User: The surface this nanobody covers is a patch of strands and adjoining loops on a WGR domain-containing protein from Burkholderiaceae.

The target sequence, possibly just one domain, is MIAVPPIDLKQGHVARWESTTRFYELRLFRDFFGSPVALRSWGQKDGTRIRTLQTILEADHECAPLFRLVIKRMRGRPYTLCKIC

The starting nanobody is QVQLVESGGGSVQAGGSLRLSCVASGDTFRLNALGWFRQAPGKEREGVAALRRDSGITYYADSVKGRFTVSLDNAKNTVYLQMNSLKPEDTALYYCAASEDRSDGAIPLDSFVYWGQGTQVTVSA

Here is the predicted structure of the unmutated complex.
Amino acid sequence: MIAVPPIDLKQGHVARWESTTRFYELRLFRDFFGSPVALRSWGQKDGTRIRTLQTILEADHECAPLFRLVIKRMRGRPYTLCKIC
Amino acid sequence: QVQLVESGGGSVQAGGSLRLSCVASGDTFRLNALGWFRQAPGKEREGVAALRRDSGITYYADSVKGRFTVSLDNAKNTVYLQMNSLKPEDTALYYCAASEDRSDGAIPLDSFVYWGQGTQVTVSA
Repeated sequence: MIAVPPIDLKQGHVARWESTTRFYELRLFRDFFGSPVALRSWGQKDGTRIRTLQTILEADHECAPLFRLVIKRMRGRPYTLCKIC
Repeated sequence: QVQLVESGGGSVQAGGSLRLSCVASGDTFRLNALGWFRQAPGKEREGVAALRRDSGITYYADSVKGRFTVSLDNAKNTVYLQMNSLKPEDTALYYCAASEDRSDGAIPLDSFVYWGQGTQVTVSA
């Protein structure tokens, strides 16, 4: 069971999963204009074949459900949670 | 160590133009996102315009799009804000700020850890 931290966009949040060669990362933060943003990134740990998906959320309350969805998705994959804050 | 020094503020009538400059000194190779915030009396500080040094991507608040242009002179380590068609609502203390964030996407607000002392812009009706 992976606990989702209380979401406070003043500090930003990151969850990172890794396999031997690959990573998947979710960052939640408030951007330059004050909007809540979810940034999902994945690819090779050596920096190649990196993909990203940026979502500008309409409201802060959308952050925790997205965080939980990603955690649920990652449970079924051969990845190890390396960081969550 | 990084220092940011703004200049170019002043008073202008509505419809006028000003150009702000921000000279970065010190370990400037650490900096990738550079830009401008402003704070009017009684209001929260807000992001105005920024750019990423590595990619050239620019960011503008909706309220300034088409009127303000952010640019960078790498040889002088100077970021500029060209402000055209100024309105009284643009009156504020303008701050230069910089971030080490190296992504190509949205810039985390809390990544701006280097700040100038600000330069006043006043726009009369």

What holds the two together?

Model: The target's Phe32 sits against the binder's Phe37, Ala50 and Phe112, and its Phe33 against the binder's Tyr59 and Ala61. In the binder's CDR3, Ala106 and Pro108 meet target Phe29, while Ala106, Ile107 and Leu109 form backbone hydrogen bonds to target Gln54, Phe32 and Arg30, respectively. Numbering is sequential along each chain, and all substitutions are in the binder.

Every structure and effect here is computed, not measured, with outcomes resting on how a structure prediction model rates the interface.

User: The first trial combines Leu34 to Met, Ile57 to Thr and Gly105 to Tyr. What happens?

Model: Predicted affinity is higher, and this becomes the working design. Gly105 in CDR3 only grazes target Gln54, whereas tyrosine lies across the strand residues Leu39, Thr52 and Gln54. Positions 34 in CDR1 and 57 in CDR2 make no lasting contact before or after. Tyrosine is the likeliest contributor, though this trial cannot separate the three.

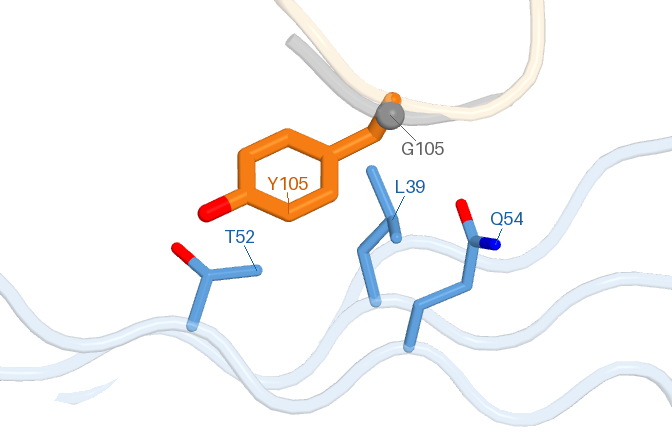
Gly105 to Tyr beside target Leu39, Thr52 and Gln54, with the old side chain gray, the new one orange and target residues blue. In every panel, a dashed line is a polar contact in that particular model; a bond that most other predictions lack is treated as absent in the text.

User: What if only Tyr105 goes back to Gly?

Model: That is expected to hurt badly. Contact with target Leu39 and Thr52 disappears, leaving a faint brush with Gln54. This isolates the tyrosine's contribution, which probably comes from covering surface that glycine, with no side chain, leaves bare.

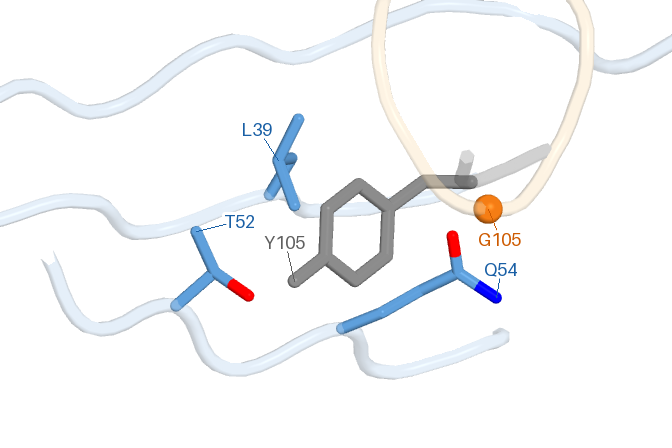
Tyr105 to Gly, with target Leu39, Thr52 and Gln54.

User: How does Pro108 to Leu fare?

Model: It is predicted to weaken binding greatly. Proline rests against target Phe29, and with leucine the model cannot place the binder reliably. Both are nonpolar, but proline also restricts the backbone, so it may hold CDR3 in shape for the hydrogen bonds on either side.

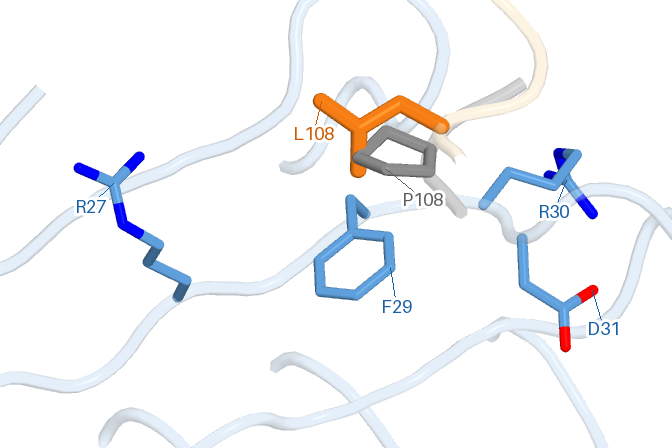
Pro108 to Leu, near target Arg27, Phe29, Arg30 and Asp31.

User: And Tyr105 to Leu?

Model: Predicted affinity is lower. Leucine keeps the contact with target Leu39 but loses Thr52 and Gln54. It seems to satisfy the hydrophobic part of this patch while lacking the reach to cover the polar part.

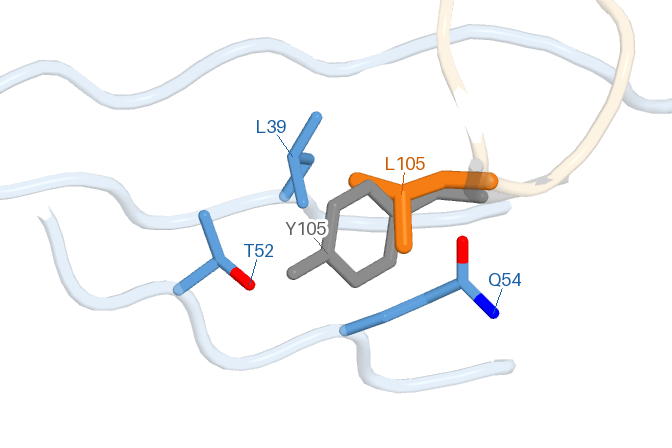
Tyr105 to Leu, alongside target Leu39, Thr52 and Gln54.

User: What about Tyr105 to Arg, Asp110 to Pro and Phe112 to Tyr together?

Model: This variant is expected to be a far weaker binder. The working design has Tyr105 on the target's strands, Asp110 just reaching target Lys10 and Gln11, and Phe112 against target Phe32. The variant has no dependable bound arrangement, so its contacts cannot reveal which substitution matters.

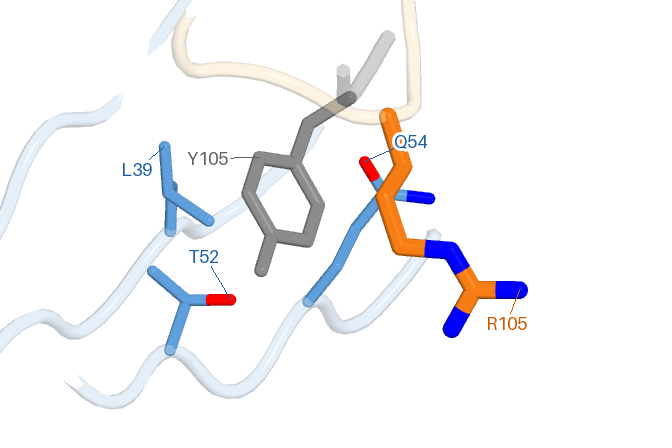
Tyr105 to Arg, shown with target Leu39, Thr52 and Gln54.

User: The next trial has Tyr105 to Trp, Ala106 to Ile and Asp110 to Gln.

Model: Predicted affinity is much lower. Of tyrosine's target partners, tryptophan retains only Leu39. Ile106 keeps alanine's contacts with target Phe29 and Val37 and the backbone hydrogen bond to Gln54, while adding side-chain contact with Asp31, Phe33 and Gln54. Gln110 merely skims the target's Lys10 to Gly12 loop. Extra bulk may disturb the fit, but no single substitution can be blamed.

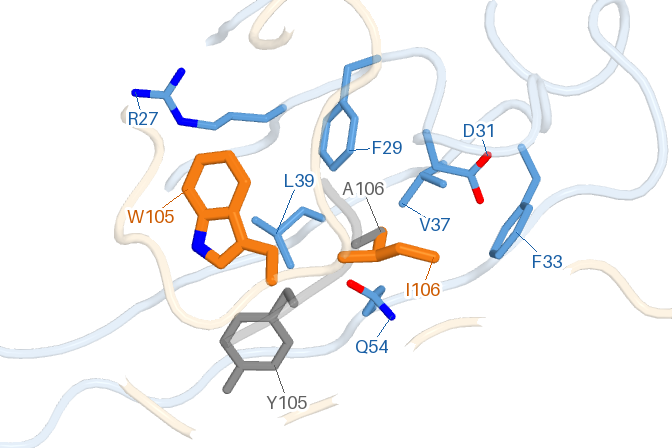
Ala106 to Ile and Tyr105 to Trp, among target residues including Phe29, Asp31, Phe33, Val37, Leu39 and Gln54.

User: What do Tyr105 to Leu, Ala106 to Phe and Asp110 to Tyr do?

Model: They are predicted to weaken binding sharply. Leu105 now meets only target Gln54. Phe106 spreads over target Phe29, Asp31, Val37, Gln54 and Ile56 but loses the backbone hydrogen bond, and Tyr110 leans on target Gln11, Gly12 and Phe29. The drop exceeds that for Leu105 alone, suggesting that one or both new rings cost more than their added contact returns.

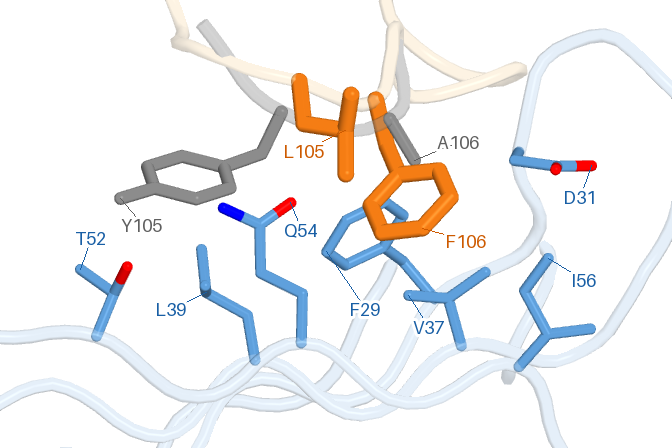
Ala106 to Phe and Tyr105 to Leu, with target Phe29, Asp31, Val37, Leu39, Thr52, Gln54 and Ile56.

User: How about Tyr59 to His, Tyr105 to His and Leu109 to Phe?

Model: The combination is expected to hurt considerably. His59 in CDR2 still meets target Phe33, but His105 reaches only target Leu39. Phe109 keeps the backbone hydrogen bond to target Arg30 while losing leucine's side-chain contact with it. Reduced coverage by the smaller ring at 105 is one plausible cause.

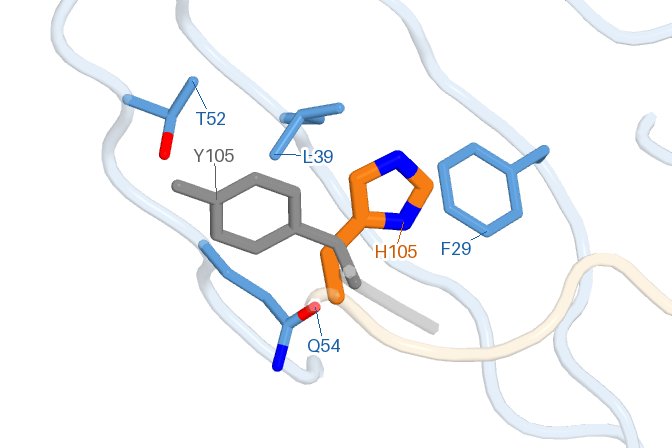
Tyr105 to His, near target Phe29, Leu39, Thr52 and Gln54.

User: Suppose the substitutions are Tyr105 to Phe, Leu109 to Asp and Phe112 to Ile.

Model: Predicted affinity falls steeply. The original residues touch the target's strands, Arg30 and Phe32, respectively, and the variant's placement is too uncertain to show what survives. With three contact positions changed, this cannot tell us whether tyrosine's hydroxyl matters.

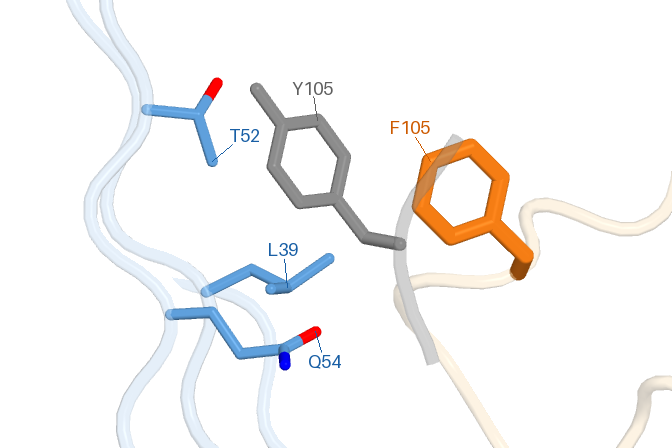
Tyr105 to Phe, with the variant laid onto the earlier design's pose beside target Leu39, Thr52 and Gln54.

User: What does Leu109 to Lys do by itself?

Model: Predicted affinity is about the same, and the working design keeps leucine. Lysine loses the side-chain contact with target Arg30 but preserves the hydrogen bond between their backbones. That suggests the main chain matters more here than leucine's packing.

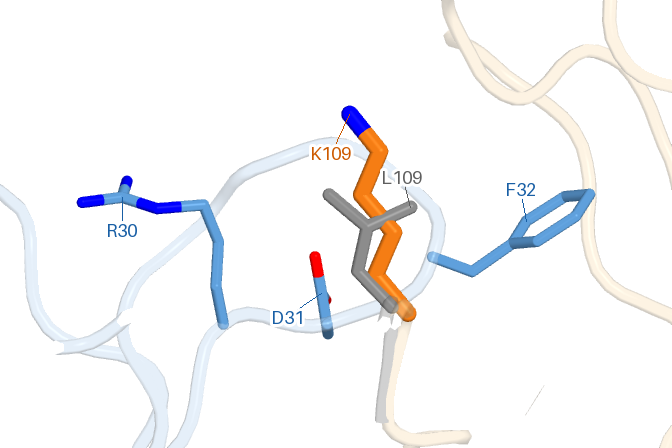
Leu109 to Lys, beside target Arg30, Asp31 and Phe32.

User: And Tyr59 to Arg, Ile107 to Val and Pro108 to Phe?

Model: The result is expected to be a much weaker binder. In the working design, these positions touch target Phe33, bond to the backbone of target Phe32 and rest on target Phe29. No trustworthy complex emerges for the variant. Losing proline could be enough, given the leucine result, but the other substitutions may contribute.

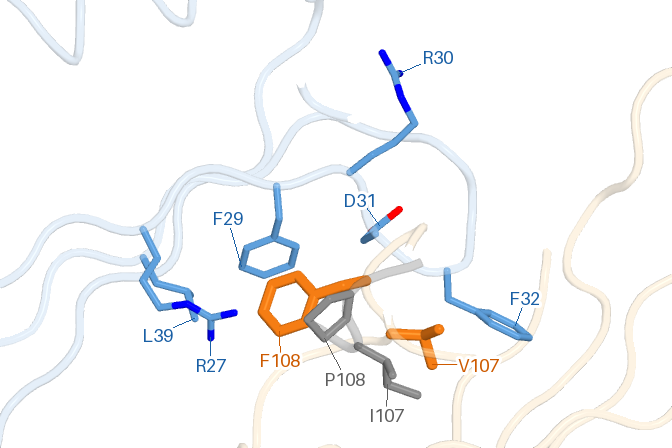
Pro108 to Phe and Ile107 to Val, laid onto the earlier design's pose near target Arg27, Phe29, Arg30, Asp31, Phe32 and Leu39.

User: What follows from Tyr59 to Ser, Tyr105 to Asp and Leu109 to Tyr?

Model: They are predicted to weaken binding substantially. Ser59 still touches target Phe33. Tyr109 keeps the backbone bond to target Arg30 and shifts its side-chain contact to Phe32. Asp105 retains only target Leu39, a poor partner for a charged group, which may account for part of the loss.

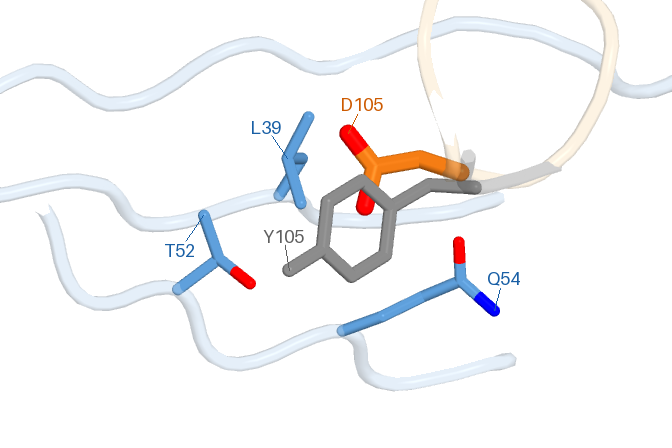
Tyr105 to Asp, with target Leu39, Thr52 and Gln54.

User: Another trial combines Ala50 to Phe, Tyr105 to Val and Phe112 to Leu.

Model: Predicted affinity is far lower. Ala50 and Phe112 normally flank target Phe32, and Tyr105 covers the target's strands, but the model finds no convincing way to seat this variant. Enlarging one side of the Phe32 pocket while shrinking another may spoil it, though the valine could also be responsible.

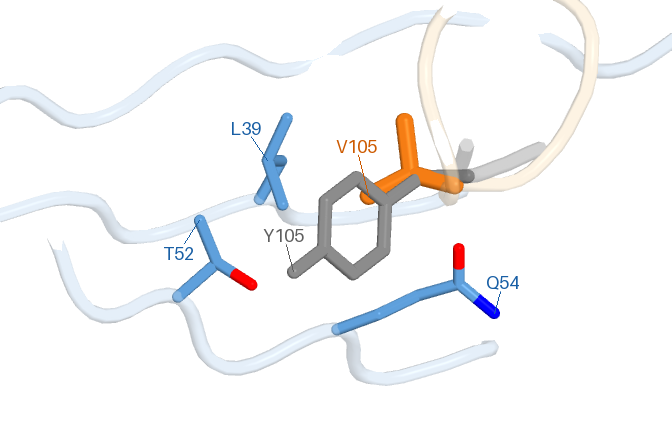
Tyr105 to Val, next to target Leu39, Thr52 and Gln54.

User: What about Tyr105 to Arg alone?

Model: It is expected to hurt. Arginine forms a hydrogen bond to target Thr52 but gives up tyrosine's packing across Leu39, Thr52 and Gln54. A polar contact apparently does not make up for that broad coverage.

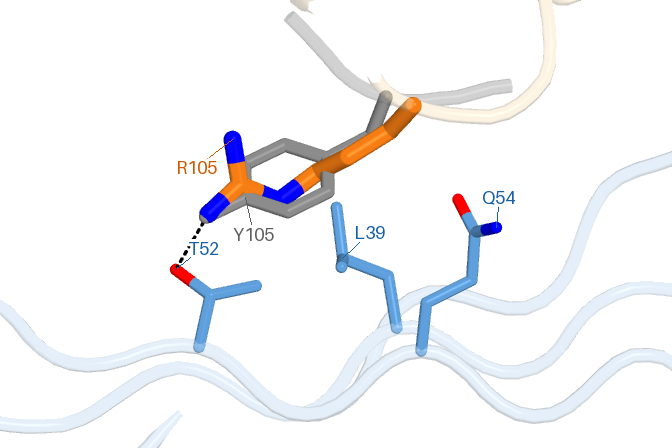
The single substitution Tyr105 to Arg, with target Leu39, Thr52 and Gln54.

User: And Asp110 to Asn alone?

Model: This is predicted to strengthen binding, and it joins the working design. Aspartate only brushes target Lys10 and Gln11, while asparagine hydrogen-bonds to the backbone of both. The side chains are similar in size, but the neutral amide can donate hydrogen bonds, which probably suits the loop's carbonyl oxygens better than a carboxylate does.

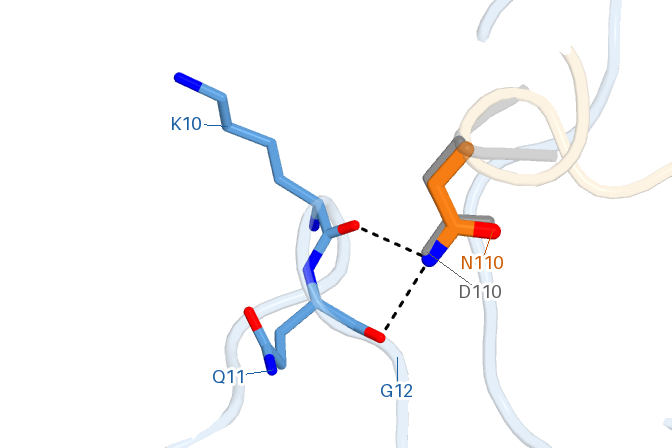
Asp110 to Asn, beside target Lys10, Gln11 and Gly12.

User: What happens with the binder's own Phe29 to Tyr, plus Asp101 to Tyr and Asp104 to Lys?

Model: Predicted affinity is lower. Binder positions 29 in CDR1 and 104 in CDR3 have no persistent contact before or after, and position 101 loses only a marginal touch with target Arg27. The contacts do not explain the decline.

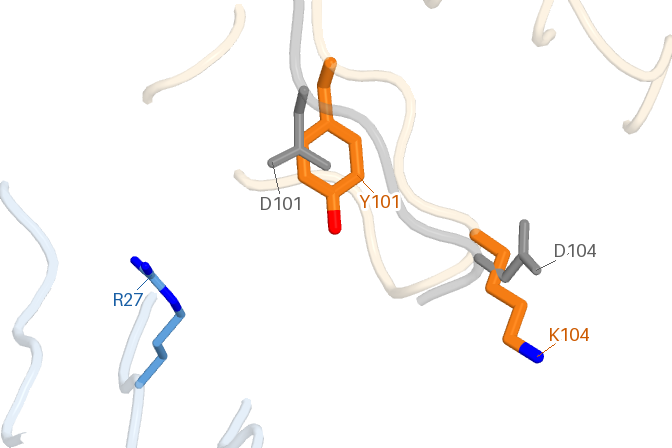
Asp101 to Tyr and Asp104 to Lys, with target Arg27.

User: What about binder Phe29 to Tyr, Ala33 to Val and Asp101 to Tyr?

Model: Predicted affinity is essentially unchanged, so these are not carried forward. Both CDR1 positions remain without stable contact, and position 101 trades a slight touch with target Arg27 for one with Leu39. Elsewhere, binder Leu109 gains target Phe32, while binder Ala61 loses target Phe33 and Asn110 loses its bond to target Lys10. These shifts may offset each other.

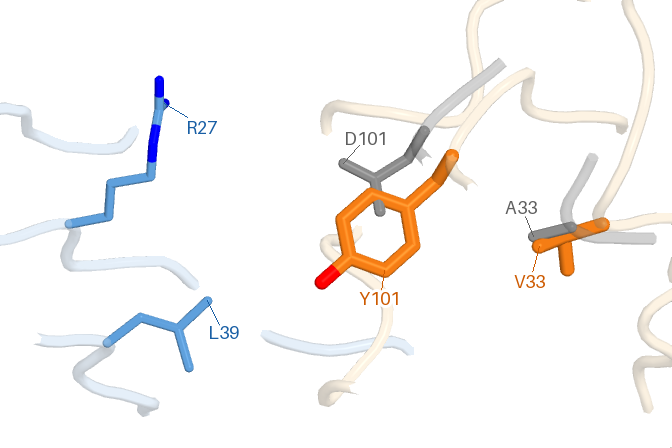
Asp101 to Tyr and Ala33 to Val, with target Arg27 and Leu39.

User: And Ala33 to Val, Asp101 to Tyr and Asp104 to Lys?

Model: This variant is expected to be a stronger binder and becomes the working design. None of the new side chains holds a lasting contact, and the faint touch with target Arg27 is gone. Binder Leu109 again gains target Phe32, as in the other variant with Val33. An indirect adjustment of CDR3 is possible, but the contacts leave the gain largely unexplained, and no substitution earns individual credit.

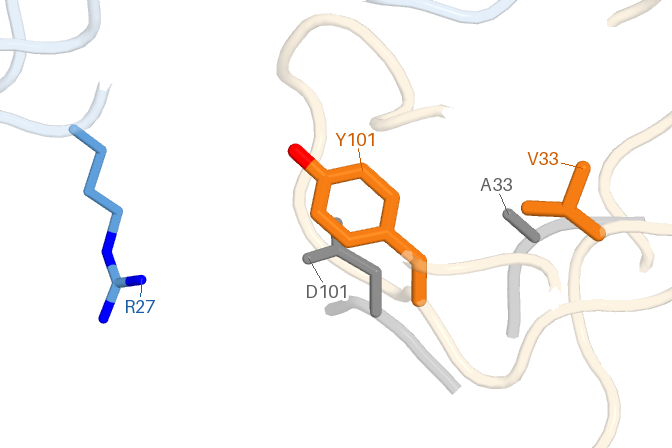
Asp101 to Tyr and Ala33 to Val, shown with target Arg27.

User: Which design comes out best overall?

Model: That last one, whose predicted affinity is far higher than the starting nanobody's and whose interface is modelled confidently. It carries Ala33 to Val, Leu34 to Met, Ile57 to Thr, Asp101 to Tyr, Asp104 to Lys, Gly105 to Tyr and Asp110 to Asn.

Its sequence is QVQLVESGGGSVQAGGSLRLSCVASGDTFRLNVMGWFRQAPGKEREGVAALRRDSGTTYYADSVKGRFTVSLDNAKNTVYLQMNSLKPEDTALYYCAASEYRSKYAIPLNSFVYWGQGTQVTVSA

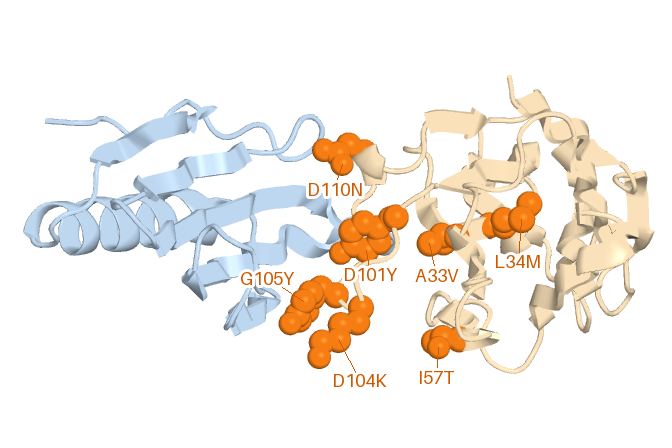
The whole final complex, with the target pale blue, the binder pale orange and side chains that differ from the start as orange spheres.

User: So what does this target want from a binder?

Model: The predictions favor tyrosine at binder position 105, spanning target Leu39, Thr52 and Gln54, and proline at 108 against target Phe29. At 110 they favor asparagine, whose amide bonds to the backbone of target Gln11 in the final design. Single substitutions support all three choices.

They also favor keeping the backbone hydrogen bonds from binder positions 106, 107 and 109, with a small alanine at 106 and either leucine or lysine at 109. Target Phe32 sits in a nonpolar pocket of binder Phe37, Ala50, Leu109 and Phe112, and target Phe33 rests against binder Tyr59.

The predictions disfavor glycine, leucine or arginine at 105 and leucine at 108. Enlarging position 106, replacing Tyr59 and altering positions 50 or 112 also look risky, though those changes appear only alongside other substitutions.